# Nanobody variants against ribosomal protein uL18

The target is bacterial large ribosomal subunit protein uL18.

Target sequence: MSQIDKASRRQKIKDRSRVKVHGTMAKPRLCVYRSLSQIYAQLIDDDNGKTIMAVSSMSKENKALEGTKSEVCTVVGKQLAEMALAKGITTVVFDRNGFRYHGRLKALAEGAREAGLVF

Starting nanobody, numbered sequentially along the chain: EVQLVESGGGLVKPGGSLRLSCAASGFTFSIYAMAWFRQAPGKEREFVSAILSSGLAFYADSVKGRFTISRDNAKNSLYLQMNSLRAEDTAVYYCAAPAKDSYGRGLLYWGQGTLVTVSS

Folding the sequences together gives this model.
């Protein structure tokens, strides 16, 4: 491996270590948290350290929802996207927090995309 | 094509009430959120209220407790009941619809606005 190749590899490692999901007011960070029984999603403005909005499966309007955990997550995702779009937020940066894109997290994300949020 | 037509604006004294309406067409009204914004002279357009497809309503802090948003999916209509009006509520009020474009992205479509003037 040439000296140039070694330097390129080190720069790629540095670039990946510096890659962080960062949200702004215009393009917030969509952060998803799930517990054993519940799912929460937030839009975060990292420049100001503020949560712009949040939805969860525990909210008053969602407590009576029936269906699989994934079906509930899709509804929560749709609600997040509707709230965001109604305030003029059309794009977000999705923060998977290292979790795989499947199951309940995927269901939430797909619900949000179906409602028109871009990420 | 998305069309939003506001009505119900007018002149009202402080403490009075008005009910705004927005007739919507060109999209499936019942499956999208709807919103009201307003723009006072010389100021940026600001969020007033939104109602989700589920019926869940949200309000700007400045109007909470005085304004009530509602929708009638059978009539494709959005409403804003404005009570206890104040001079600072004077603005052009806009109906807004976050309908999807041809790429599936939500965009905020706007009506022409209806003027509300609160003055003695």
């Amino acid at each position: 491996m040439s000296q140039i190749d070694k330097a390129s590899r080190r720069q790629k490692i540095k670039d990946r270590s510096r890659v962080k999901v960062h949200g702004t007011m215009a393009k917030p960070r969509l952060c998803v948290y799930r517990s054993l029984s519940q799912i929460y999603a937030q839009l975060i403005d990292d420049d100001n350290g503020k949560t712009i909005m949040a939805v969860s499966s525990m909210s008053k309007e969602n407590k009576a929802l029936e269906g699989t955990k994934s079906e509930v997550c899709t509804v929560v995702g749709k609600q997040l996207a509707e709230m965001a779009l109604a305030k003029g937020i059309t794009t977000v940066v999705f923060d998977r927090n290292g979790f795989r894109y499947h199951g309940r997290l995927k269901a939430l994300a797909e619900g949000a995309r179906e409602a028109g949020l871009v990420f | 094509e998305v069309q939003l037509v506001e009505s119900g604006g007018g002149l009202v004294k402080p403490g009075g009430s008005l009910r705004l309406s927005c007739a919507a067409s060109g999209f499936t009204f019942s499956i999208y959120a709807m919103a009201w914004f307003r723009q006072a002279p010389g100021k940026e357009r600001e969020f007033v209220s939104a109602i989700l497809s589920s019926g869940l309503a949200f309000y700007a802090d400045s109007v909470k407790g005085r304004f009530t948003i509602s929708r009638d999916n059978a009539k494709n209509s959005l409403y804003l009941q404005m009570n206890s009006l104040r001079a600072e509520d004077t603005a052009v009020y806009y109906c807004a619809a976050p309908a999807k474009d041809s790429y599936g992205r939500g965009l905020l479509y706007w009506g022409q606005g209806t003027l509300v003037t609160v003055s003695s």

Every structure and binding effect here is a computed best guess, not a measurement.

## The CDR2 face and CDR3 position 105

Is predicted binding better after Leu52Asn/Arg105Met, or not?

Result: Not. It is far worse. In the starting binder, Leu52 rests against target Gln79, Glu82 and Met83, and Arg105 against target Val118. The variant cannot be docked reliably, and neither mutation can be blamed alone.

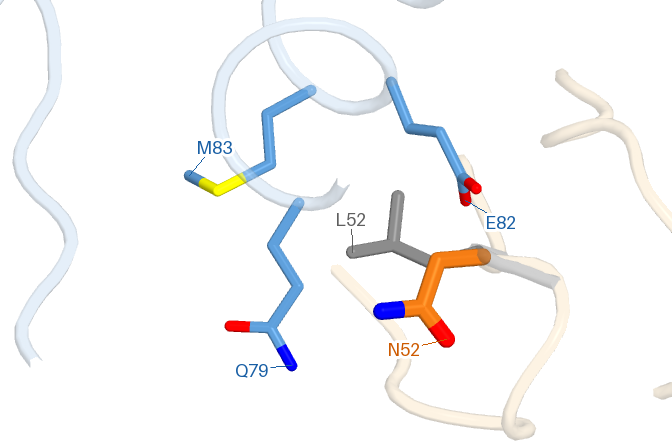
Leu52Asn overlaid on the earlier pose, with the old side chain gray, the new one orange, and target Gln79, Glu82 and Met83 blue. Throughout, dashed lines are the polar contacts of just the one model drawn; the discussion ignores those that don't recur across predictions.

Would you expect Leu56Ile to help this binder engage the target?

Result: Yes, it is predicted to help, and Ile56 is carried forward. Both side chains lie against target Glu61, so the contacts do not explain the gain. Isoleucine branches closer to the backbone, which may suit this spot.

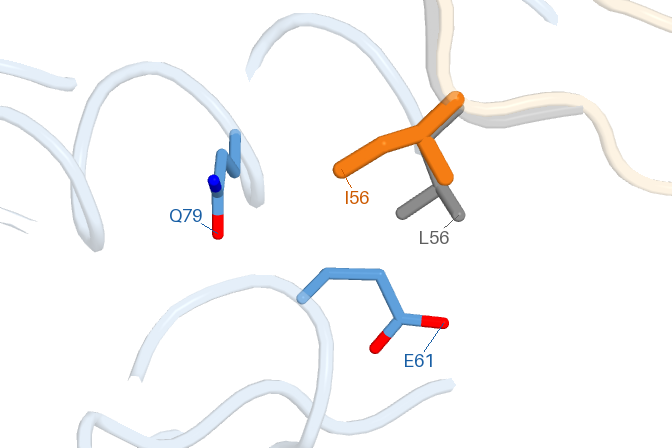
Leu56Ile beside target Glu61 and Gln79.

What does Leu52Asn/Phe58Asp do to binding?

Result: It strengthens predicted binding, and both mutations are kept. Binder Phe58 leans on target Met83 and Lys87, whereas the negatively charged Asp58 forms a salt bridge with that lysine. Binder Asn52 gives up target Glu82, keeps Met83 and hydrogen-bonds to Glu61. Elsewhere, binder Ala33 gains a backbone hydrogen bond to target Glu82, while binder Lys100 loses its salt bridge to target Glu114. The new polar pairs plausibly outweigh the losses.

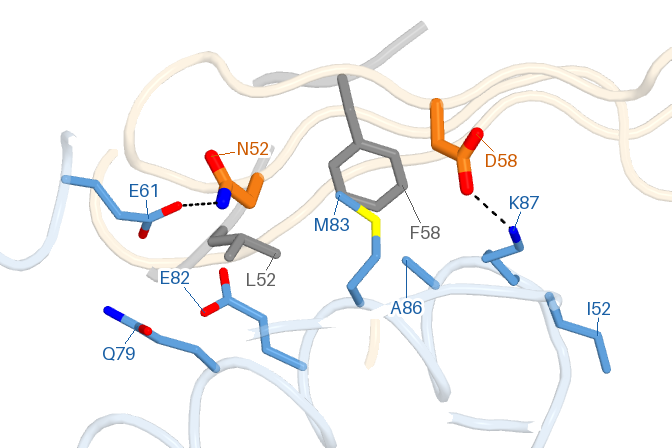
Leu52Asn/Phe58Asp among target Glu61, Glu82, Met83 and Lys87.

Does Ile56Tyr/Asp58Phe strengthen or weaken the complex with the target?

Result: It greatly weakens the modelled complex, leaving no dependable binding geometry. Phenylalanine cannot form the salt bridge to target Lys87, and tyrosine adds bulk near target Glu61. Either could contribute.

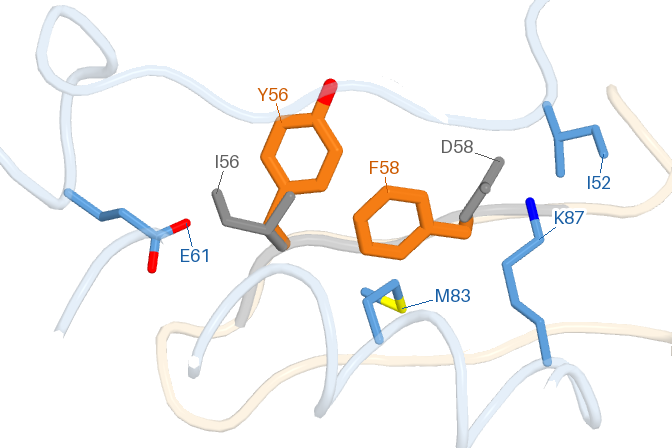
Ile56Tyr/Asp58Phe overlaid on the earlier pose near target Glu61, Met83 and Lys87.

What is the net effect on binding when the best design so far acquires Ile56Met/Arg105Phe?

Result: A large predicted loss. The mutations replace the side chains touching target Glu61 and Val118, one with a flexible chain and the other with a rigid ring. The binder's placement becomes too uncertain to show why it suffers.

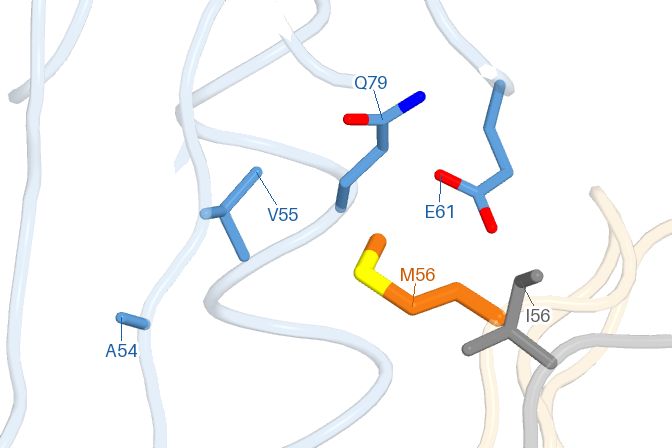
Ile56Met near target Ala54, Val55, Glu61 and Gln79.

Is binding better after Ser53Arg/Asp58Phe, or not?

Result: Not. It is predicted to be far worse, with no trustworthy docking. The salt bridge to target Lys87 is removed, and a long arginine replaces the small serine whose backbone bonds to target Glu82. Every variant so far pairing binder Asn52 with Phe58 fares badly, suggesting an unfavorable combination.

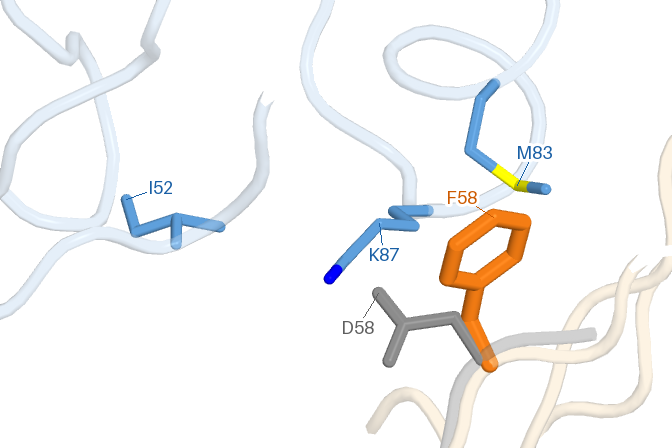
Asp58Phe overlaid on the earlier pose near target Ile52, Met83 and Lys87.

Would you expect Ile56Tyr alone to help the binder engage?

Result: No, predicted engagement seems unaffected, and Ile56 stays. The tyrosine settles against target Met83 instead of Glu61, apparently an even trade. This points to Asp58Phe as the damaging part of Ile56Tyr/Asp58Phe.

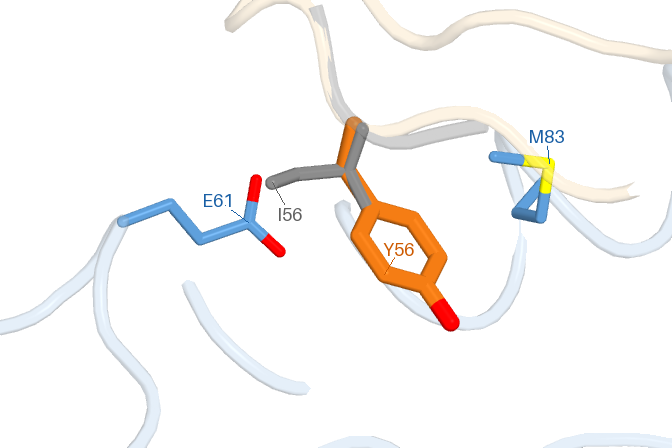
Ile56Tyr with target Glu61 and Met83.

## CDR3 and its neighboring loops

What does Gly106Asn/Leu107Ser do to binding?

Result: It weakens predicted binding. Binder Gly106 pairs backbone to backbone with target Gly116. Asn106 still bonds to that backbone and touches target Leu85 and Thr90, which binder Leu107 only brushes, while Ser107 makes no lasting contact. Hydrogen bonds from binder Asn52 and Lys100 disappear, so the altered loop may shift the wider interface.

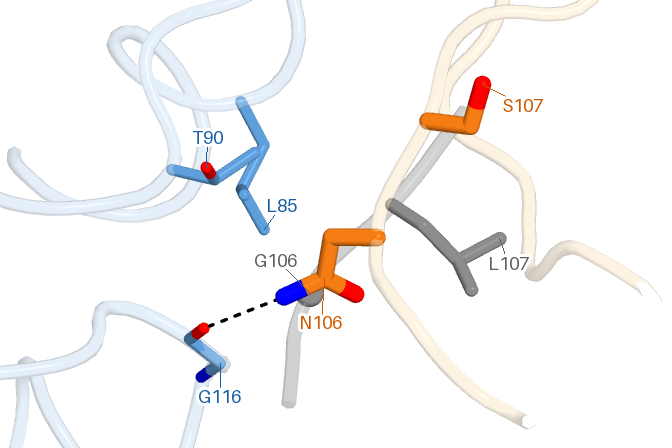
Gly106Asn/Leu107Ser beside target Leu85, Thr90 and Gly116.

Does Ile56Leu/Leu108Arg strengthen or weaken the complex?

Result: It sharply weakens the predicted complex. Binder Leu56 still meets target Glu61, though it undoes an earlier gain, and Arg108 only grazes target Leu85 and Gly88. Binder Gly106 loses its backbone bond and Arg105 leaves target Val118, suggesting that CDR3 is displaced.

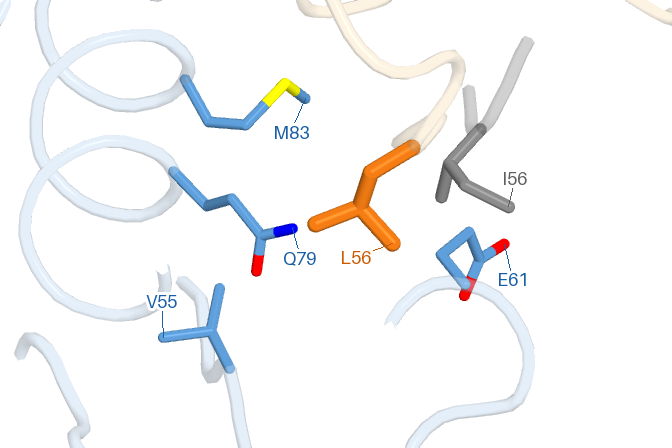
Ile56Leu near target Val55, Glu61, Gln79 and Met83.

What is the net effect of adding Ala33Val/Arg105Ser to the best design so far?

Result: A large loss in computed binding, with no reliable placement. Ala33, in the binder's CDR1, sits against target Glu82 and bonds to it through the backbone. Valine may crowd that spot, but serine also shortens the side chain reaching target Val118, so the cause is not isolated.

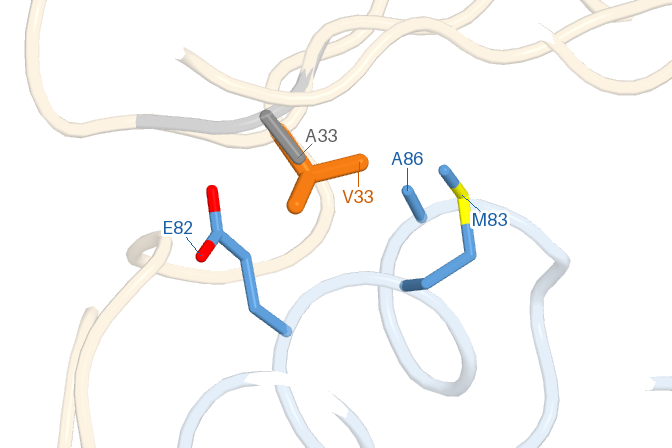
Ala33Val overlaid on the earlier pose near target Glu82, Met83 and Ala86.

Is binding better after Asn52Leu/Ala99Val, or not?

Result: Better, yes, in the prediction, and both mutations are carried forward. Binder Leu52 trades the hydrogen bond to target Glu61 for broader contact across Gln79, Glu82 and Met83. Binder Ile56 now reaches target Gln79, and binder Asp58 target Met83, although the Ala33 backbone bond is lost. Leucine plausibly suits the methionine and its neighbors' carbon stems. Val99, like the alanine it replaces, has no consistent target contact, but could help by shaping CDR3.

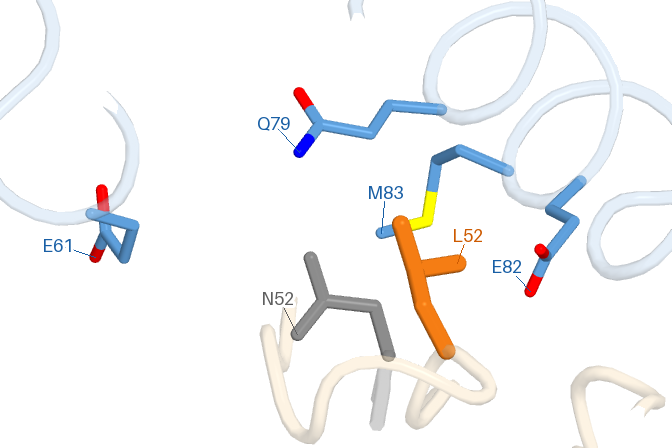
Asn52Leu among target Glu61, Gln79, Glu82 and Met83.

## Around target Glu82 and Val118

Would you expect Ser53Trp to help this binder engage the target?

Result: No, it is expected to hinder engagement. Binder Ser53 hydrogen-bonds to target Glu82 through both backbone and hydroxyl. The bulky tryptophan keeps neither bond, and binder Ala33 also loses touch with that glutamate, suggesting that a small polar residue fits better.

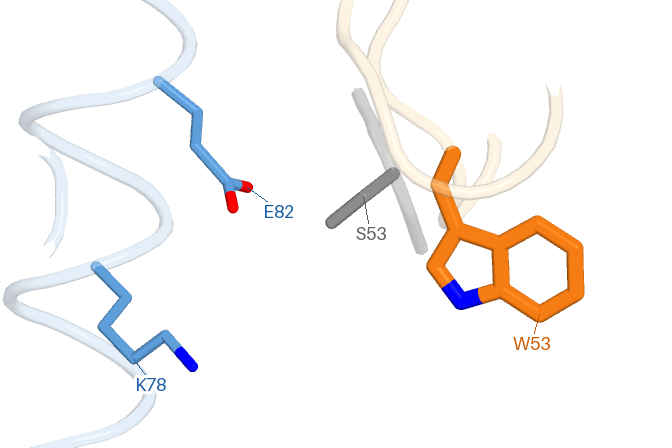
Ser53Trp beside target Lys78 and Glu82.

What does Arg105Ala do to binding?

Result: Nothing notable; predicted binding holds steady, and Arg105 stays. Arginine lies against target Val118, whereas alanine only skims it and Gly116. The long side chain apparently contributes little.

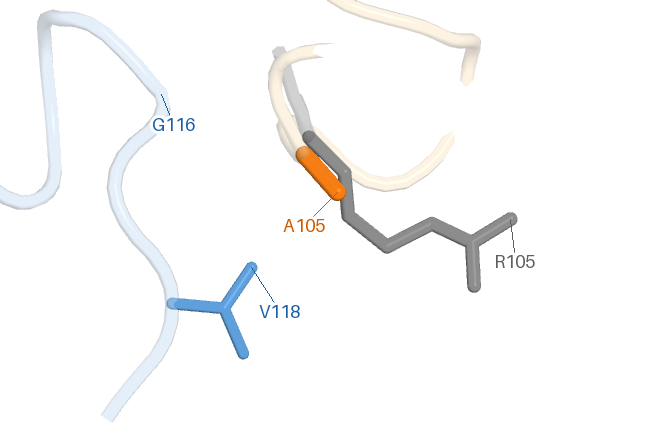
Arg105Ala beside target Gly116 and Val118.

Does Arg105Ile strengthen or weaken the complex?

Result: It is predicted to do neither, and is not kept. Isoleucine preserves the contact with target Val118, and binder Leu108 gains one with target Gly88. This tolerance hints that the earlier paired losses involving position 105 owe more to their partner mutations, though the substitutions and backgrounds differ.

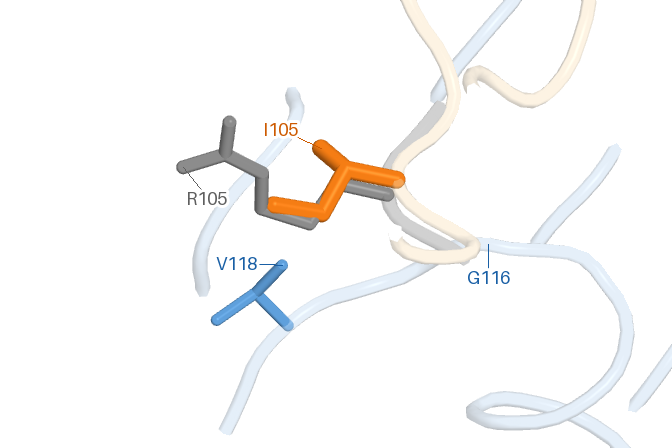
Arg105Ile beside target Gly116 and Val118.

## CDR2 against the target helices

What is the net effect of putting Leu52Arg into the best design so far?

Result: A large loss in predicted binding, with no convincing docked arrangement. Binder Leu52 nestles against target Gln79, Glu82 and Met83. Despite the nearby glutamate, a long, charged arginine probably fits poorly there.

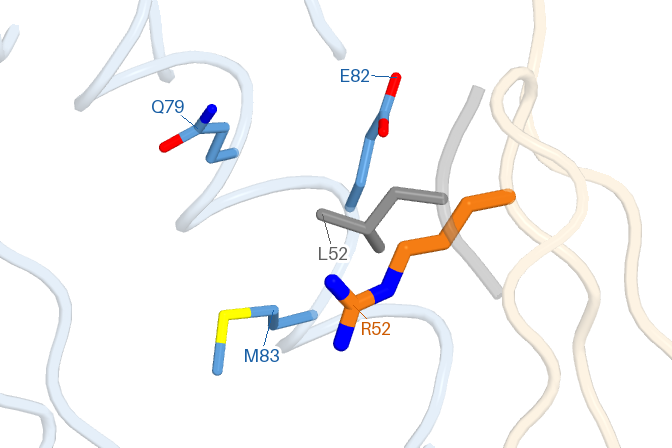
Leu52Arg overlaid on the earlier pose near target Gln79, Glu82 and Met83.

Is binding better after Ile56Leu/Gly104Ala, or not?

Result: Not. It is predicted to be worse. Binder Leu56 keeps target Glu61 but loses Gln79, consistent with the earlier preference for isoleucine. Ala104 loses glycine's faint contact with target Arg113 and Gly116, and binder Lys100 loses its salt bridge to target Glu114. Either mutation may be responsible.

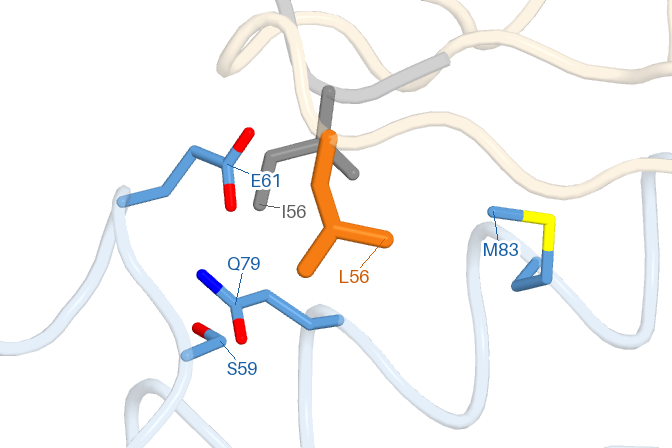
Ile56Leu near target Ser59, Glu61, Gln79 and Met83.

Would you expect Ser53Lys/Ile56Tyr to help the binder engage?

Result: No, it is predicted to hinder engagement. Binder Lys53 keeps the backbone bond to target Glu82, but merely rests against it where serine's hydroxyl forms a bond. Tyr56 shifts from target Glu61 and Gln79 to Met83. Tyrosine is neutral in an earlier background, making lysine the likelier cause.

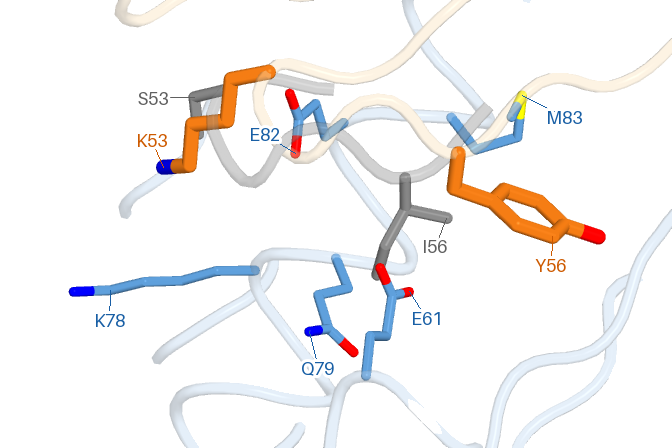
Ser53Lys/Ile56Tyr among target Glu61, Lys78, Gln79, Glu82 and Met83.

## The whole interface

The best design overall carries Leu56Ile/Phe58Asp/Ala99Val. It is predicted to bind far better than the start, with a confidently modelled interface.

Its sequence: EVQLVESGGGLVKPGGSLRLSCAASGFTFSIYAMAWFRQAPGKEREFVSAILSSGIADYADSVKGRFTISRDNAKNSLYLQMNSLRAEDTAVYYCAAPVKDSYGRGLLYWGQGTLVTVSS

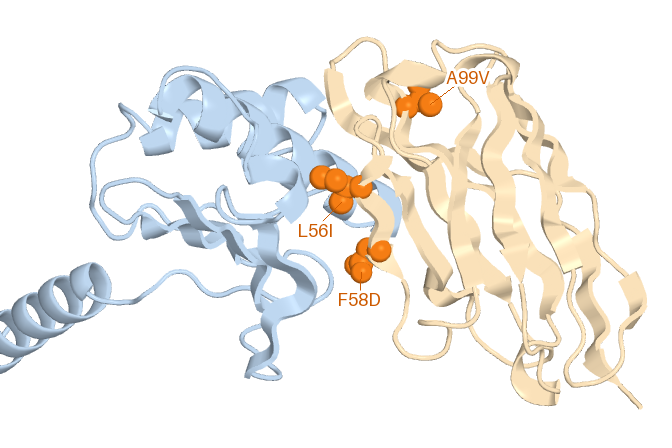
The final complex, with the target pale blue, the binder pale orange and the Leu56Ile/Phe58Asp/Ala99Val side chains as orange spheres.

The predictions favor a binder whose CDR2 fits the target helix spanning Gln79 to Lys87. That means leucine at 52 against target Met83, a small hydrogen-bonding serine at 53 for target Glu82, isoleucine rather than leucine at 56, and aspartate at 58 opposite target Lys87. Small Ala33 and aromatic Phe37 and Phe47 complete this side of the binder.

In CDR3, they favor keeping Pro98 against target Leu85 and Ala86, Lys100 paired with target Glu114, and Gly106 bonded to the backbone of target Gly116. Val99 is retained without a separate test, while position 105 accepts arginine, alanine or isoleucine.

They argue against arginine at 52, bulky residues at 53, and Phe58 alongside Asn52. Changes at binder positions 33, 104 and 106 to 108 also look risky, though that evidence comes only from paired mutations.